Engineer: The target is a fibronectin type-III domain-containing protein from the PVC group of bacteria, possibly just one domain of it, and the binder is a 63-residue helical minibinder.

Target sequence: MYWKKLAVMGCCLIGLGVEARSQERPYIRRVDRTTASMDREIRSSSLMGSRMPKFLDERAGTRETFVVRWKAPRQGLDAGVLVLFEYKQGREDGVKNLHIKYPFRVAGERVSEFVVSEKAIERAGPLYAWRVRIVLRGRLLAEERSASWK

Starting binder: QFSKEEARALIEFAQSLLNSGGVAEEEEGEEELEDLYKSMANQMTSDEKKLMKSFMEWLDSQQ

In silico complex, binder last:
């Protein structure tokens, strides 16, 4: 068995700027926001039925799904990565959040999904701002925000 | 096969997937469950799915 100890000492010199795998940080490729509305069986049949054709209430219930596509470095991130989704809604003050915490090492192409339910939107209104953060051991590794975030 | 610490972390992970997928909102439907399963599958590698499957089997054996 040969020692990588000489290589480790070389890494100490390089470690002035690369102690934390600086060249292969995670990044967020994109955040896809999909809004789904549940059509309610029409109740418009009682609406005089005049010149309007049968009309569905297209916005009776709204659910929003955020698909976060991101890339972890090839060598991976240590266990404990947190993908945090923060959002603001029009009828309530403050920031709400959802999260996914990975208990294992993560590498390569990743997808994290966040759903804001119909009930949450009905209660507090549509989302007007959001932010995604990738955090490991309290360090911010990557971030993406909507244009309206602060 | 799984330490206490590993088990806690895996349970927390599963809970975080369910919570972020909207399960905590009292909605009950088979279509929502199918959508949830697709979502969870998209968020894990095949090795990670195997690990979660092994963990669930281990939990069953501990009862």
């Amino acid at each position: 068995m040969y020692w990588k100890k000489l290589a480790v000492m070389g890494c100490c010199l390089i470690g002035l700027g690369v102690e934390a795998r600086s060249q292969e940080r995670p990044y967020i490729r994109r955040v896809d926001r999909t809004t789904a509305s549940m059509d309610r069986e029409i109740r418009s049949s009682s609406l005089m039925g005049s010149r309007m054709p049968k009309f569905l209430d297209e916005r009776a219930g709204t659910r929003e799904t955020f698909v976060v596509r991101w890339k972890a470095p090839r060598q991976g991130l240590d266990a404990g990565v947190l993908v945090l989704f923060e959002y603001k809604q029009g009828r309530e003050d403050g920031v709400k959040n959802l999260h996914i915490k990975y208990p294992f090492r993560v590498a390569g192409e990743r997808v994290s999904e966040f759903v804001v339910s119909e009930k949450a939107i009905e209660r507090a209104g549509p989302l007007y701002a959001w932010r995604v953060r990738i955090v490991l051991r309290g360090r911010l590794l990557a971030e993406e925000r909507s244009a309206s975030w602060k | 096969q799984f330490s206490k610490e590993e088990a806690r972390a895996l349970i927390e992970f599963a809970q975080s997937l369910l919570n972020s997928g909207g399960v905590a909102e009292e909605e009950e439907g088979e279509e929502e469950l199918e959508d949830l399963y697709k979502s969870m599958a998209n968020q894990m590698t095949s090795d990670e799915k195997k690990l979660m499957k092994s963990f669930m089997e281990w939990l069953d054996s501990q009862q």

Where do they meet?

Analyst: Mainly along the target strands Asn97 to Tyr102 and Arg110 to Val115, and the connecting loop containing Pro103 and Phe104. All structures and binding effects here are computational predictions, not laboratory measurements.

Engineer: What happens when the binder's leucine 10 goes to tyrosine in helix 1, and glutamine 43 to glutamate in helix 2?

Analyst: That mutant ranks far worse, and its pose shifts. Tyr10 still meets target Pro103, but Glu43 loses glutamine's hydrogen bonds to target Arg110 and Glu113 and rests against Val111 instead. Glutamate's side chain cannot donate a hydrogen bond and may be repelled by Glu113, though the tyrosine could also contribute.

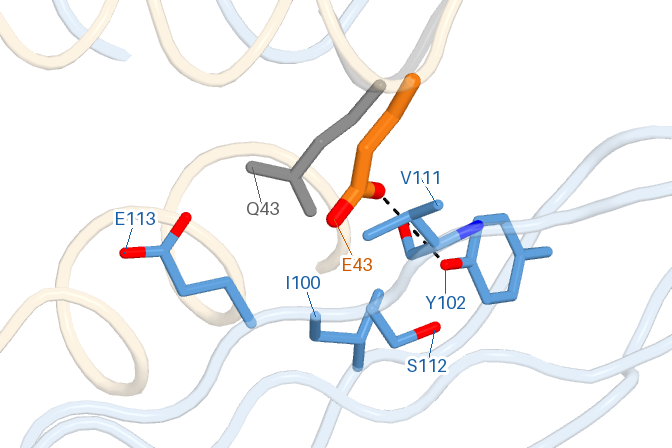
Glutamine 43 to glutamate, with the old binder overlaid on the new pose near target Val111, Ser112 and Glu113; old side chains are gray, new ones orange and target residues blue. In every panel, a dashed line is a polar contact in that particular model; the description keeps to bonds found in a majority of the models.

Engineer: What about leucine 10 to glutamate, glutamate 25 to glutamine and leucine 51 to isoleucine?

Analyst: A large predicted loss, with no reliable placement of the binder. In the parent sequence, Leu10 and Leu51 cover target Pro103 and Phe104, while loop residue Glu25 hydrogen-bonds to target Ser117. A charge against that nonpolar proline is one plausible cause.

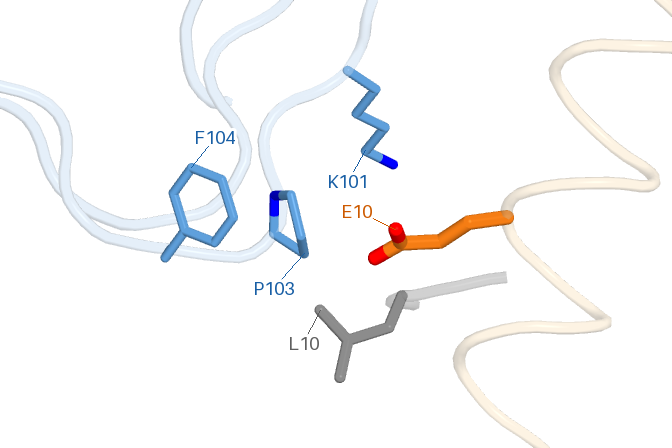
Leucine 10 to glutamate, overlaid on the earlier pose beside target Lys101, Pro103 and Phe104.

Engineer: Phenylalanine 13 to tyrosine and asparagine 19 to glutamine, both in helix 1?

Analyst: The ranking is essentially unchanged, so the parent sequence stays. Tyr13 keeps the ring's contacts with target Ile100, Tyr102, Pro103 and Phe104, suggesting room for a hydroxyl. Gln19, like the asparagine, only grazes target Leu98.

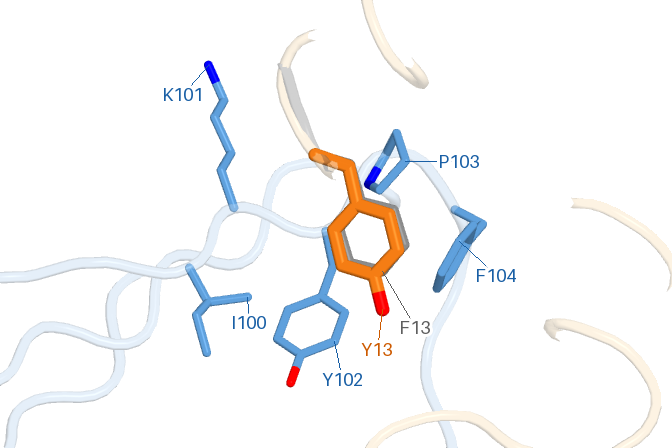
Phenylalanine 13 to tyrosine, beside target Ile100, Tyr102, Pro103 and Phe104.

Engineer: Serine 20 to alanine in helix 1, with glycine 29 to serine in the following loop?

Analyst: This mutant ranks better and becomes the parent sequence. Ala20 gives up serine's hydrogen bond to the target's Glu113 backbone but keeps the contacts with Ile100 and Phe114 and the backbone pairing with Val115. A methyl group may suit those hydrophobic neighbors, and alanine favors helices. Ser29 makes no lasting target contact, but its contribution cannot be excluded.

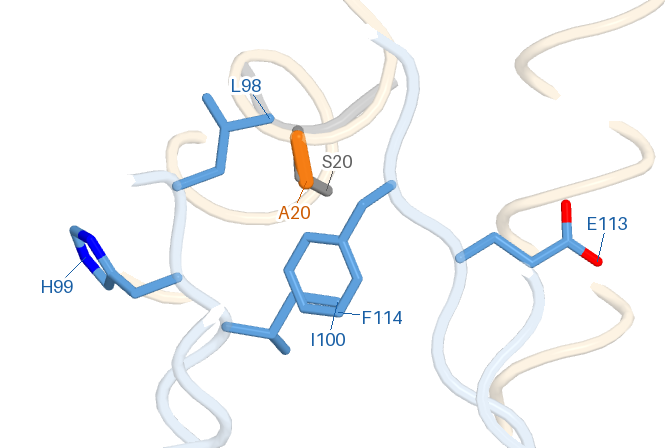
Serine 20 to alanine, near target Ile100, Glu113 and Phe114.

Engineer: Alanine 7 to valine, alanine 20 back to serine, and serine 39 to lysine?

Analyst: These are predicted to weaken binding. Ser20 regains its hydrogen bond, while Val7 stays off the interface. In helix 2, Lys39 trades a hydrogen bond to target Glu113 for simple contact and brings positive charge near target Arg63. Either that repulsion or the restored serine could be responsible.

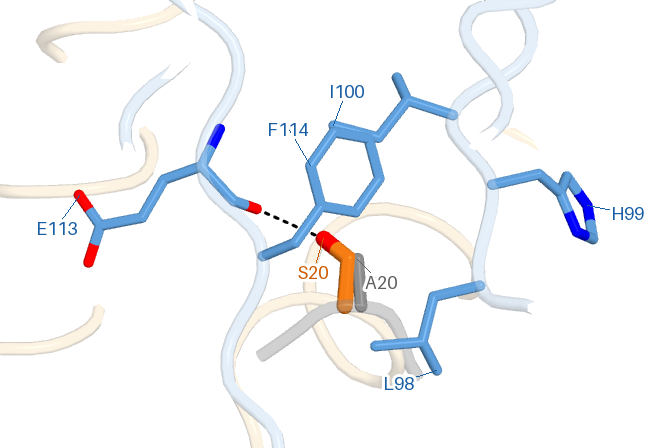
Alanine 20 to serine, near target Ile100, Glu113 and Phe114.

Engineer: Leucine 10 to valine, glycine 21 to tyrosine and glutamine 43 to tyrosine?

Analyst: The calculation strongly disfavors them and finds no dependable binding arrangement. Valine may not reach target Pro103 as leucine does, and Tyr21 adds bulk where glycine just skims target Arg63 and Val115. Tyr43 also removes the amide that bonds to the target's Glu113 backbone. Their effects cannot be separated.

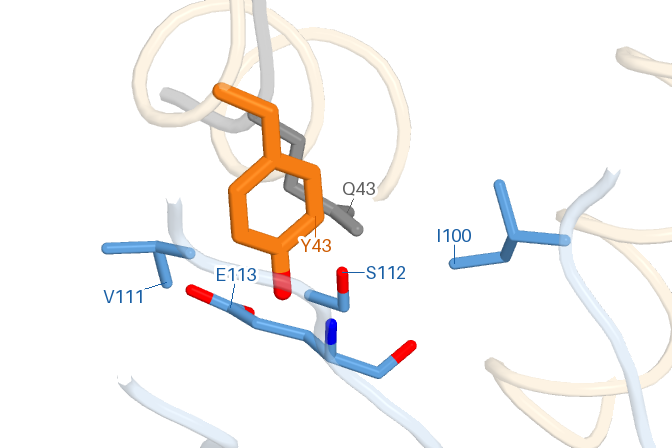
Glutamine 43 to tyrosine, overlaid on the earlier pose near target Val111, Ser112 and Glu113.

Engineer: Leucine 10 to phenylalanine with phenylalanine 13 to lysine?

Analyst: This pair ranks far worse, and the pose becomes uncertain. Both original residues lie against target Pro103, and Phe13 also spans Ile100, Tyr102 and Phe104. Lysine probably fits that hydrophobic patch poorly, and the ring at position 10 evidently does not compensate.

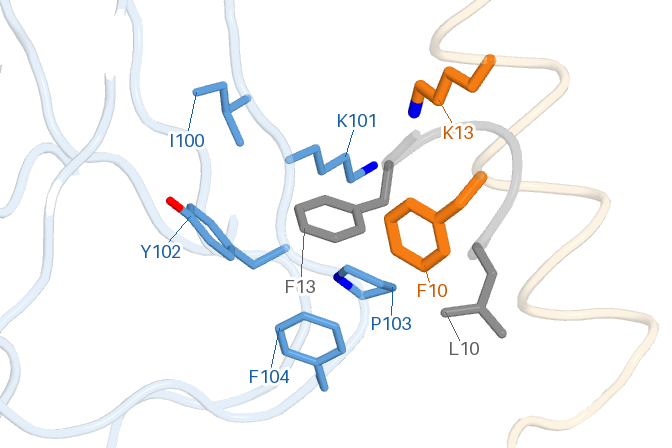
Phenylalanine 13 to lysine and leucine 10 to phenylalanine, overlaid on the earlier pose beside target Ile100 through Phe104.

Engineer: Leucine 17 to glutamate in helix 1, and glutamine 43 to aspartate?

Analyst: Predicted binding weakens sharply, with no trustworthy model of the complex. Glu17 would put a charge where leucine meets target Ile100. Asp43 is shorter than glutamine, lacks its hydrogen-bond donor and would sit near the target's acidic Glu113. Either could be costly.

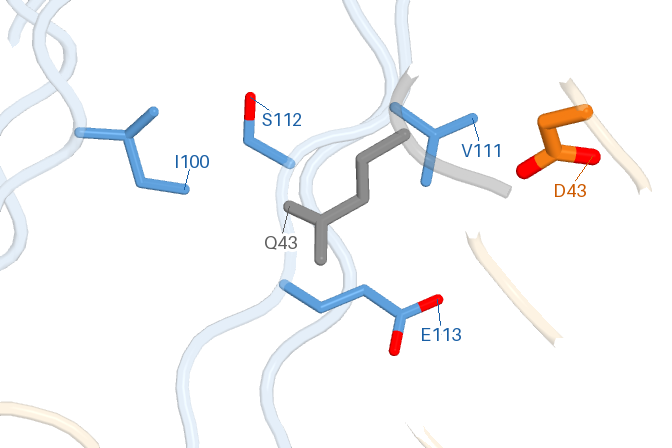
Glutamine 43 to aspartate, overlaid on the earlier pose near target Ile100, Ser112 and Glu113.

Engineer: Phenylalanine 13 to valine and leucine 17 to phenylalanine?

Analyst: The result is a large predicted loss, without a settled pose. Both original side chains contact target Ile100, and both replacements are hydrophobic, so shape probably matters. Valine may leave a gap beside the target loop, while Phe17 may crowd Ile100.

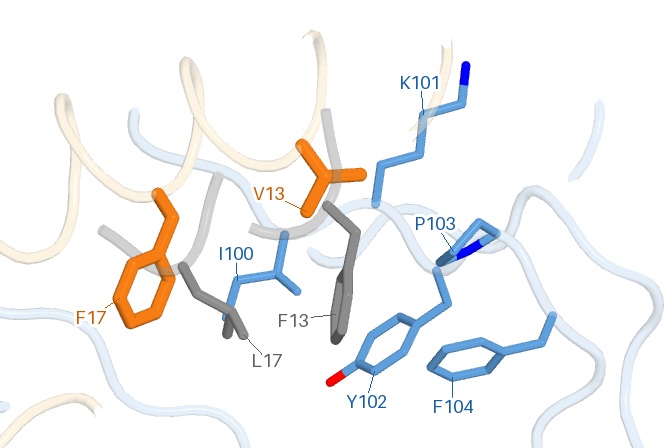
Phenylalanine 13 to valine and leucine 17 to phenylalanine, overlaid on the earlier pose beside target Ile100 through Phe104.

Engineer: Serine 16 to methionine, leucine 17 to isoleucine and glycine 21 to asparagine, all in helix 1?

Analyst: They rank far worse. Met16 spreads across target His99, Ile100 and Lys101 but loses serine's hydrogen bond to the Lys101 backbone. Ile17 still meets Ile100, and Asn21 only brushes target Glu113 and Val115. The lost bond may matter, as may isoleucine's branching, but the contacts do not clearly explain so large a drop.

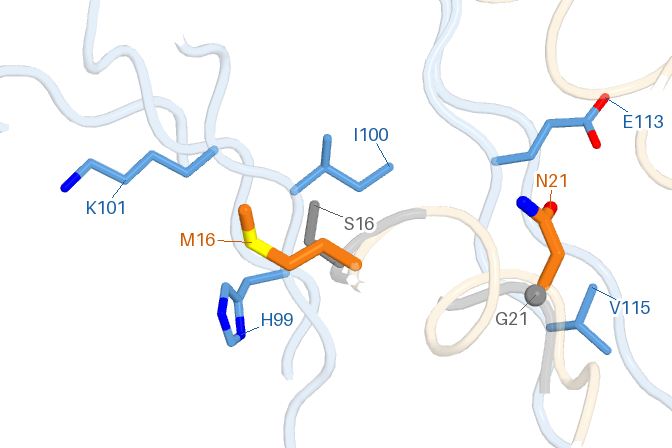
Serine 16 to methionine and glycine 21 to asparagine, near target His99, Ile100, Lys101, Glu113 and Val115.

Engineer: Glycine 21 to alanine, asparagine 42 to tryptophan in helix 2, and methionine 44 to phenylalanine in the loop after it?

Analyst: A predicted gain, and all three enter the parent sequence. Asn42 and Met44 hardly reach the target, whereas Trp42 lies against its Val111 and Glu113, and Phe44 against its Tyr102. Ala21 stays peripheral. Binder Glu12 gains a salt bridge to target Lys101, and binder Ser16 and Asn19 gain contact with target Ile100 and Leu98, respectively.

In exchange, Phe13 leaves target Tyr102, Ser39 loses its hydrogen bond to target Glu113, and Gln43 its bond to target Arg110. The new rings plausibly bury more surface, though no substitution is tested alone.

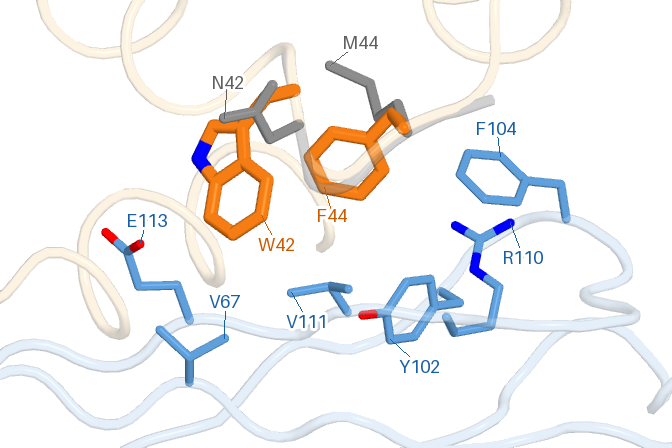
Asparagine 42 to tryptophan and methionine 44 to phenylalanine, near target Tyr102, Phe104, Val111 and Glu113.

Engineer: Lysine 38 to arginine and serine 39 to arginine, in helix 2?

Analyst: The calculation disfavors this pair. Position 38 stays clear of the target, and Arg39 makes only glancing contact with its Glu113 and Val115. Binder Trp42 gains a hydrogen bond to Glu113, but Asn19 loses its hydrogen bonds and packing with target His99, which may outweigh that.

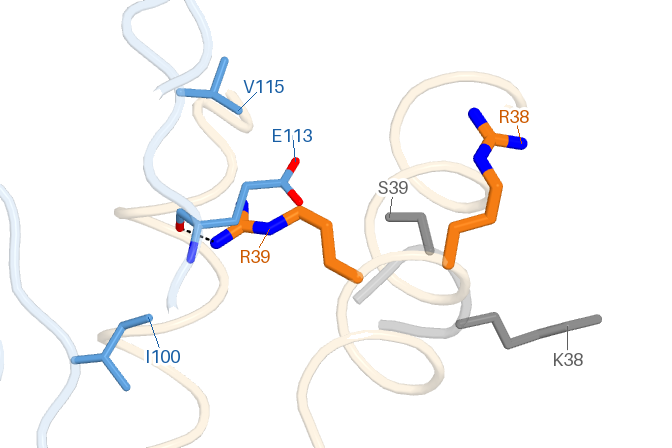
Serine 39 to arginine and lysine 38 to arginine, with target Ile100, Glu113 and Val115.

Engineer: Isoleucine 11 to leucine and phenylalanine 13 to leucine?

Analyst: This mutant ranks worse. Position 11 remains off the interface. Leu13 keeps target Pro103 and Phe104 but no longer reaches Ile100, suggesting it is too small to span the patch. Binder Asn19 also loses packing against target His99, although Phe44 picks up target Phe104.

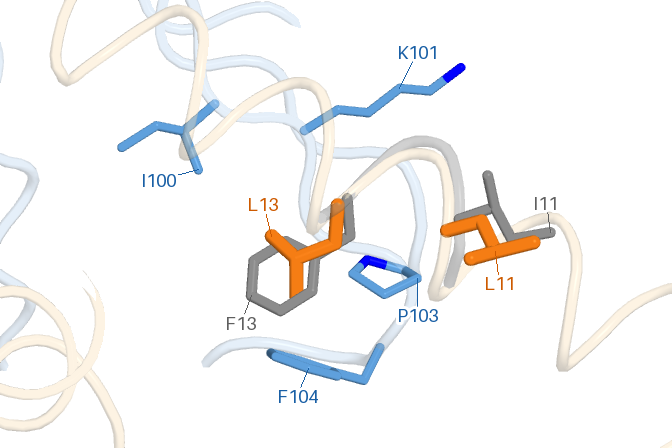
Phenylalanine 13 to leucine and isoleucine 11 to leucine, with target Ile100, Pro103 and Phe104.

Engineer: Glutamate 34 to arginine and aspartate 35 to alanine, in helix 2?

Analyst: They are predicted to weaken binding. Neither position has sustained target contact before or after, and binder Trp42 even gains a hydrogen bond to target Glu113. The contacts do not explain this result.

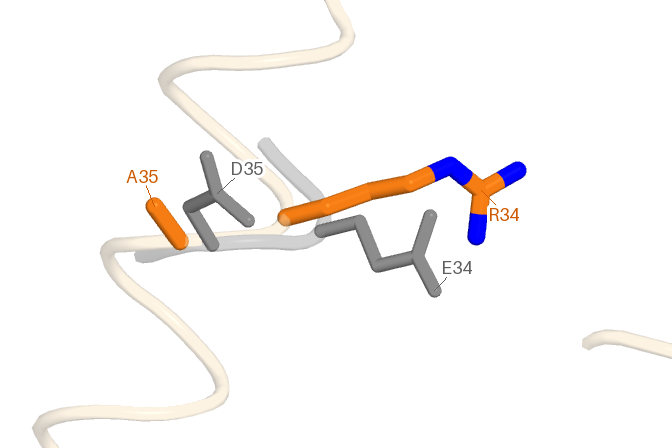
Glutamate 34 to arginine and aspartate 35 to alanine, with no target residue close enough to show.

Engineer: Alanine 20 to methionine and glutamine 43 to methionine?

Analyst: That brings a large predicted loss. Met20 keeps alanine's contacts and adds target Glu113. Met43 lies along target Val111 to Glu113 but cannot make glutamine's hydrogen bond to the Glu113 backbone. The missing bond, crowding at position 20, or both may outweigh the extra contact.

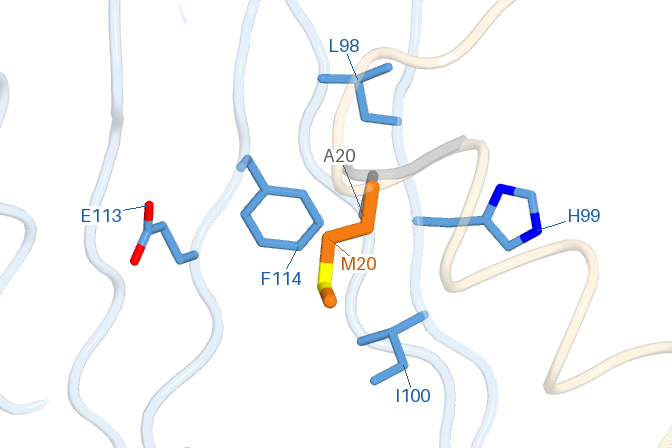
Alanine 20 to methionine, near target Ile100, Glu113 and Phe114.

Engineer: Phenylalanine 13 to leucine, with glutamate 27 to isoleucine in the loop and lysine 53 to glutamate in helix 3?

Analyst: These rank worse. Positions 27 and 53 stay away from the target. Leu13 again loses target Ile100, and binder Leu10 slips off target Pro103, despite added contacts from Trp42 and Phe44. Seeing this with different accompanying substitutions strengthens the inference that position 13 needs its ring.

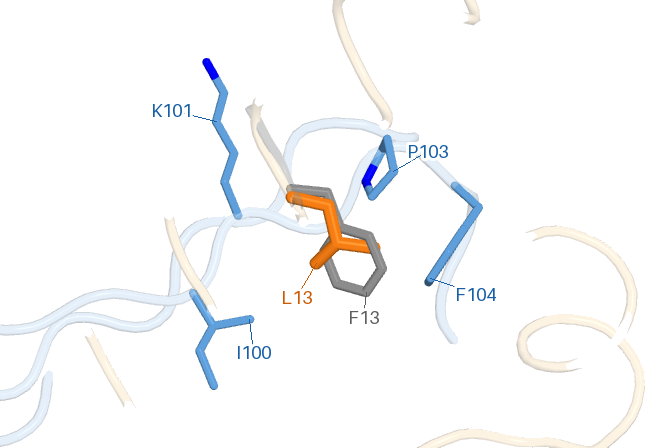
Phenylalanine 13 to leucine, beside target Ile100, Lys101, Pro103 and Phe104.

Engineer: Which design comes out best overall?

Analyst: The one carrying serine 20 to alanine, glycine 21 to alanine, glycine 29 to serine, asparagine 42 to tryptophan and methionine 44 to phenylalanine. It ranks better than the start, and its interface is predicted with confidence.

Its sequence: QFSKEEARALIEFAQSLLNAAGVAEEEESEEELEDLYKSMAWQFTSDEKKLMKSFMEWLDSQQ

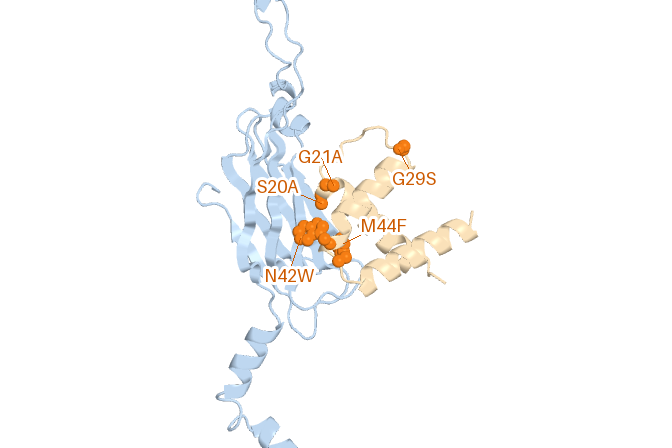
The whole final complex, with the target pale blue, the binder pale orange and side chains that differ from the start as orange spheres.

Engineer: So what does this target want from a binder?

Analyst: The predictions favor a closely fitted hydrophobic face over target Ile100, Pro103 and Phe104: an aromatic ring at binder position 13, with leucines at 10 and 17. They favor a small residue at 20, whose backbone pairs with target Val115, and aromatics at 42 and 44 against target Val111 and Tyr102.

The favored polar anchors are binder Ser16 and Gln43, bonding to the target backbone at Lys101 and Glu113, and Asn19 at target His99. Binder Glu12 and Glu48 add salt bridges to target Lys101 and Arg110.

Mutants that put charge on the hydrophobic face, shrink position 13, replace Ser16 or Gln43, or place a long basic side chain at 39 are all disfavored. Since substitutions always come in groups, these preferences remain inferences.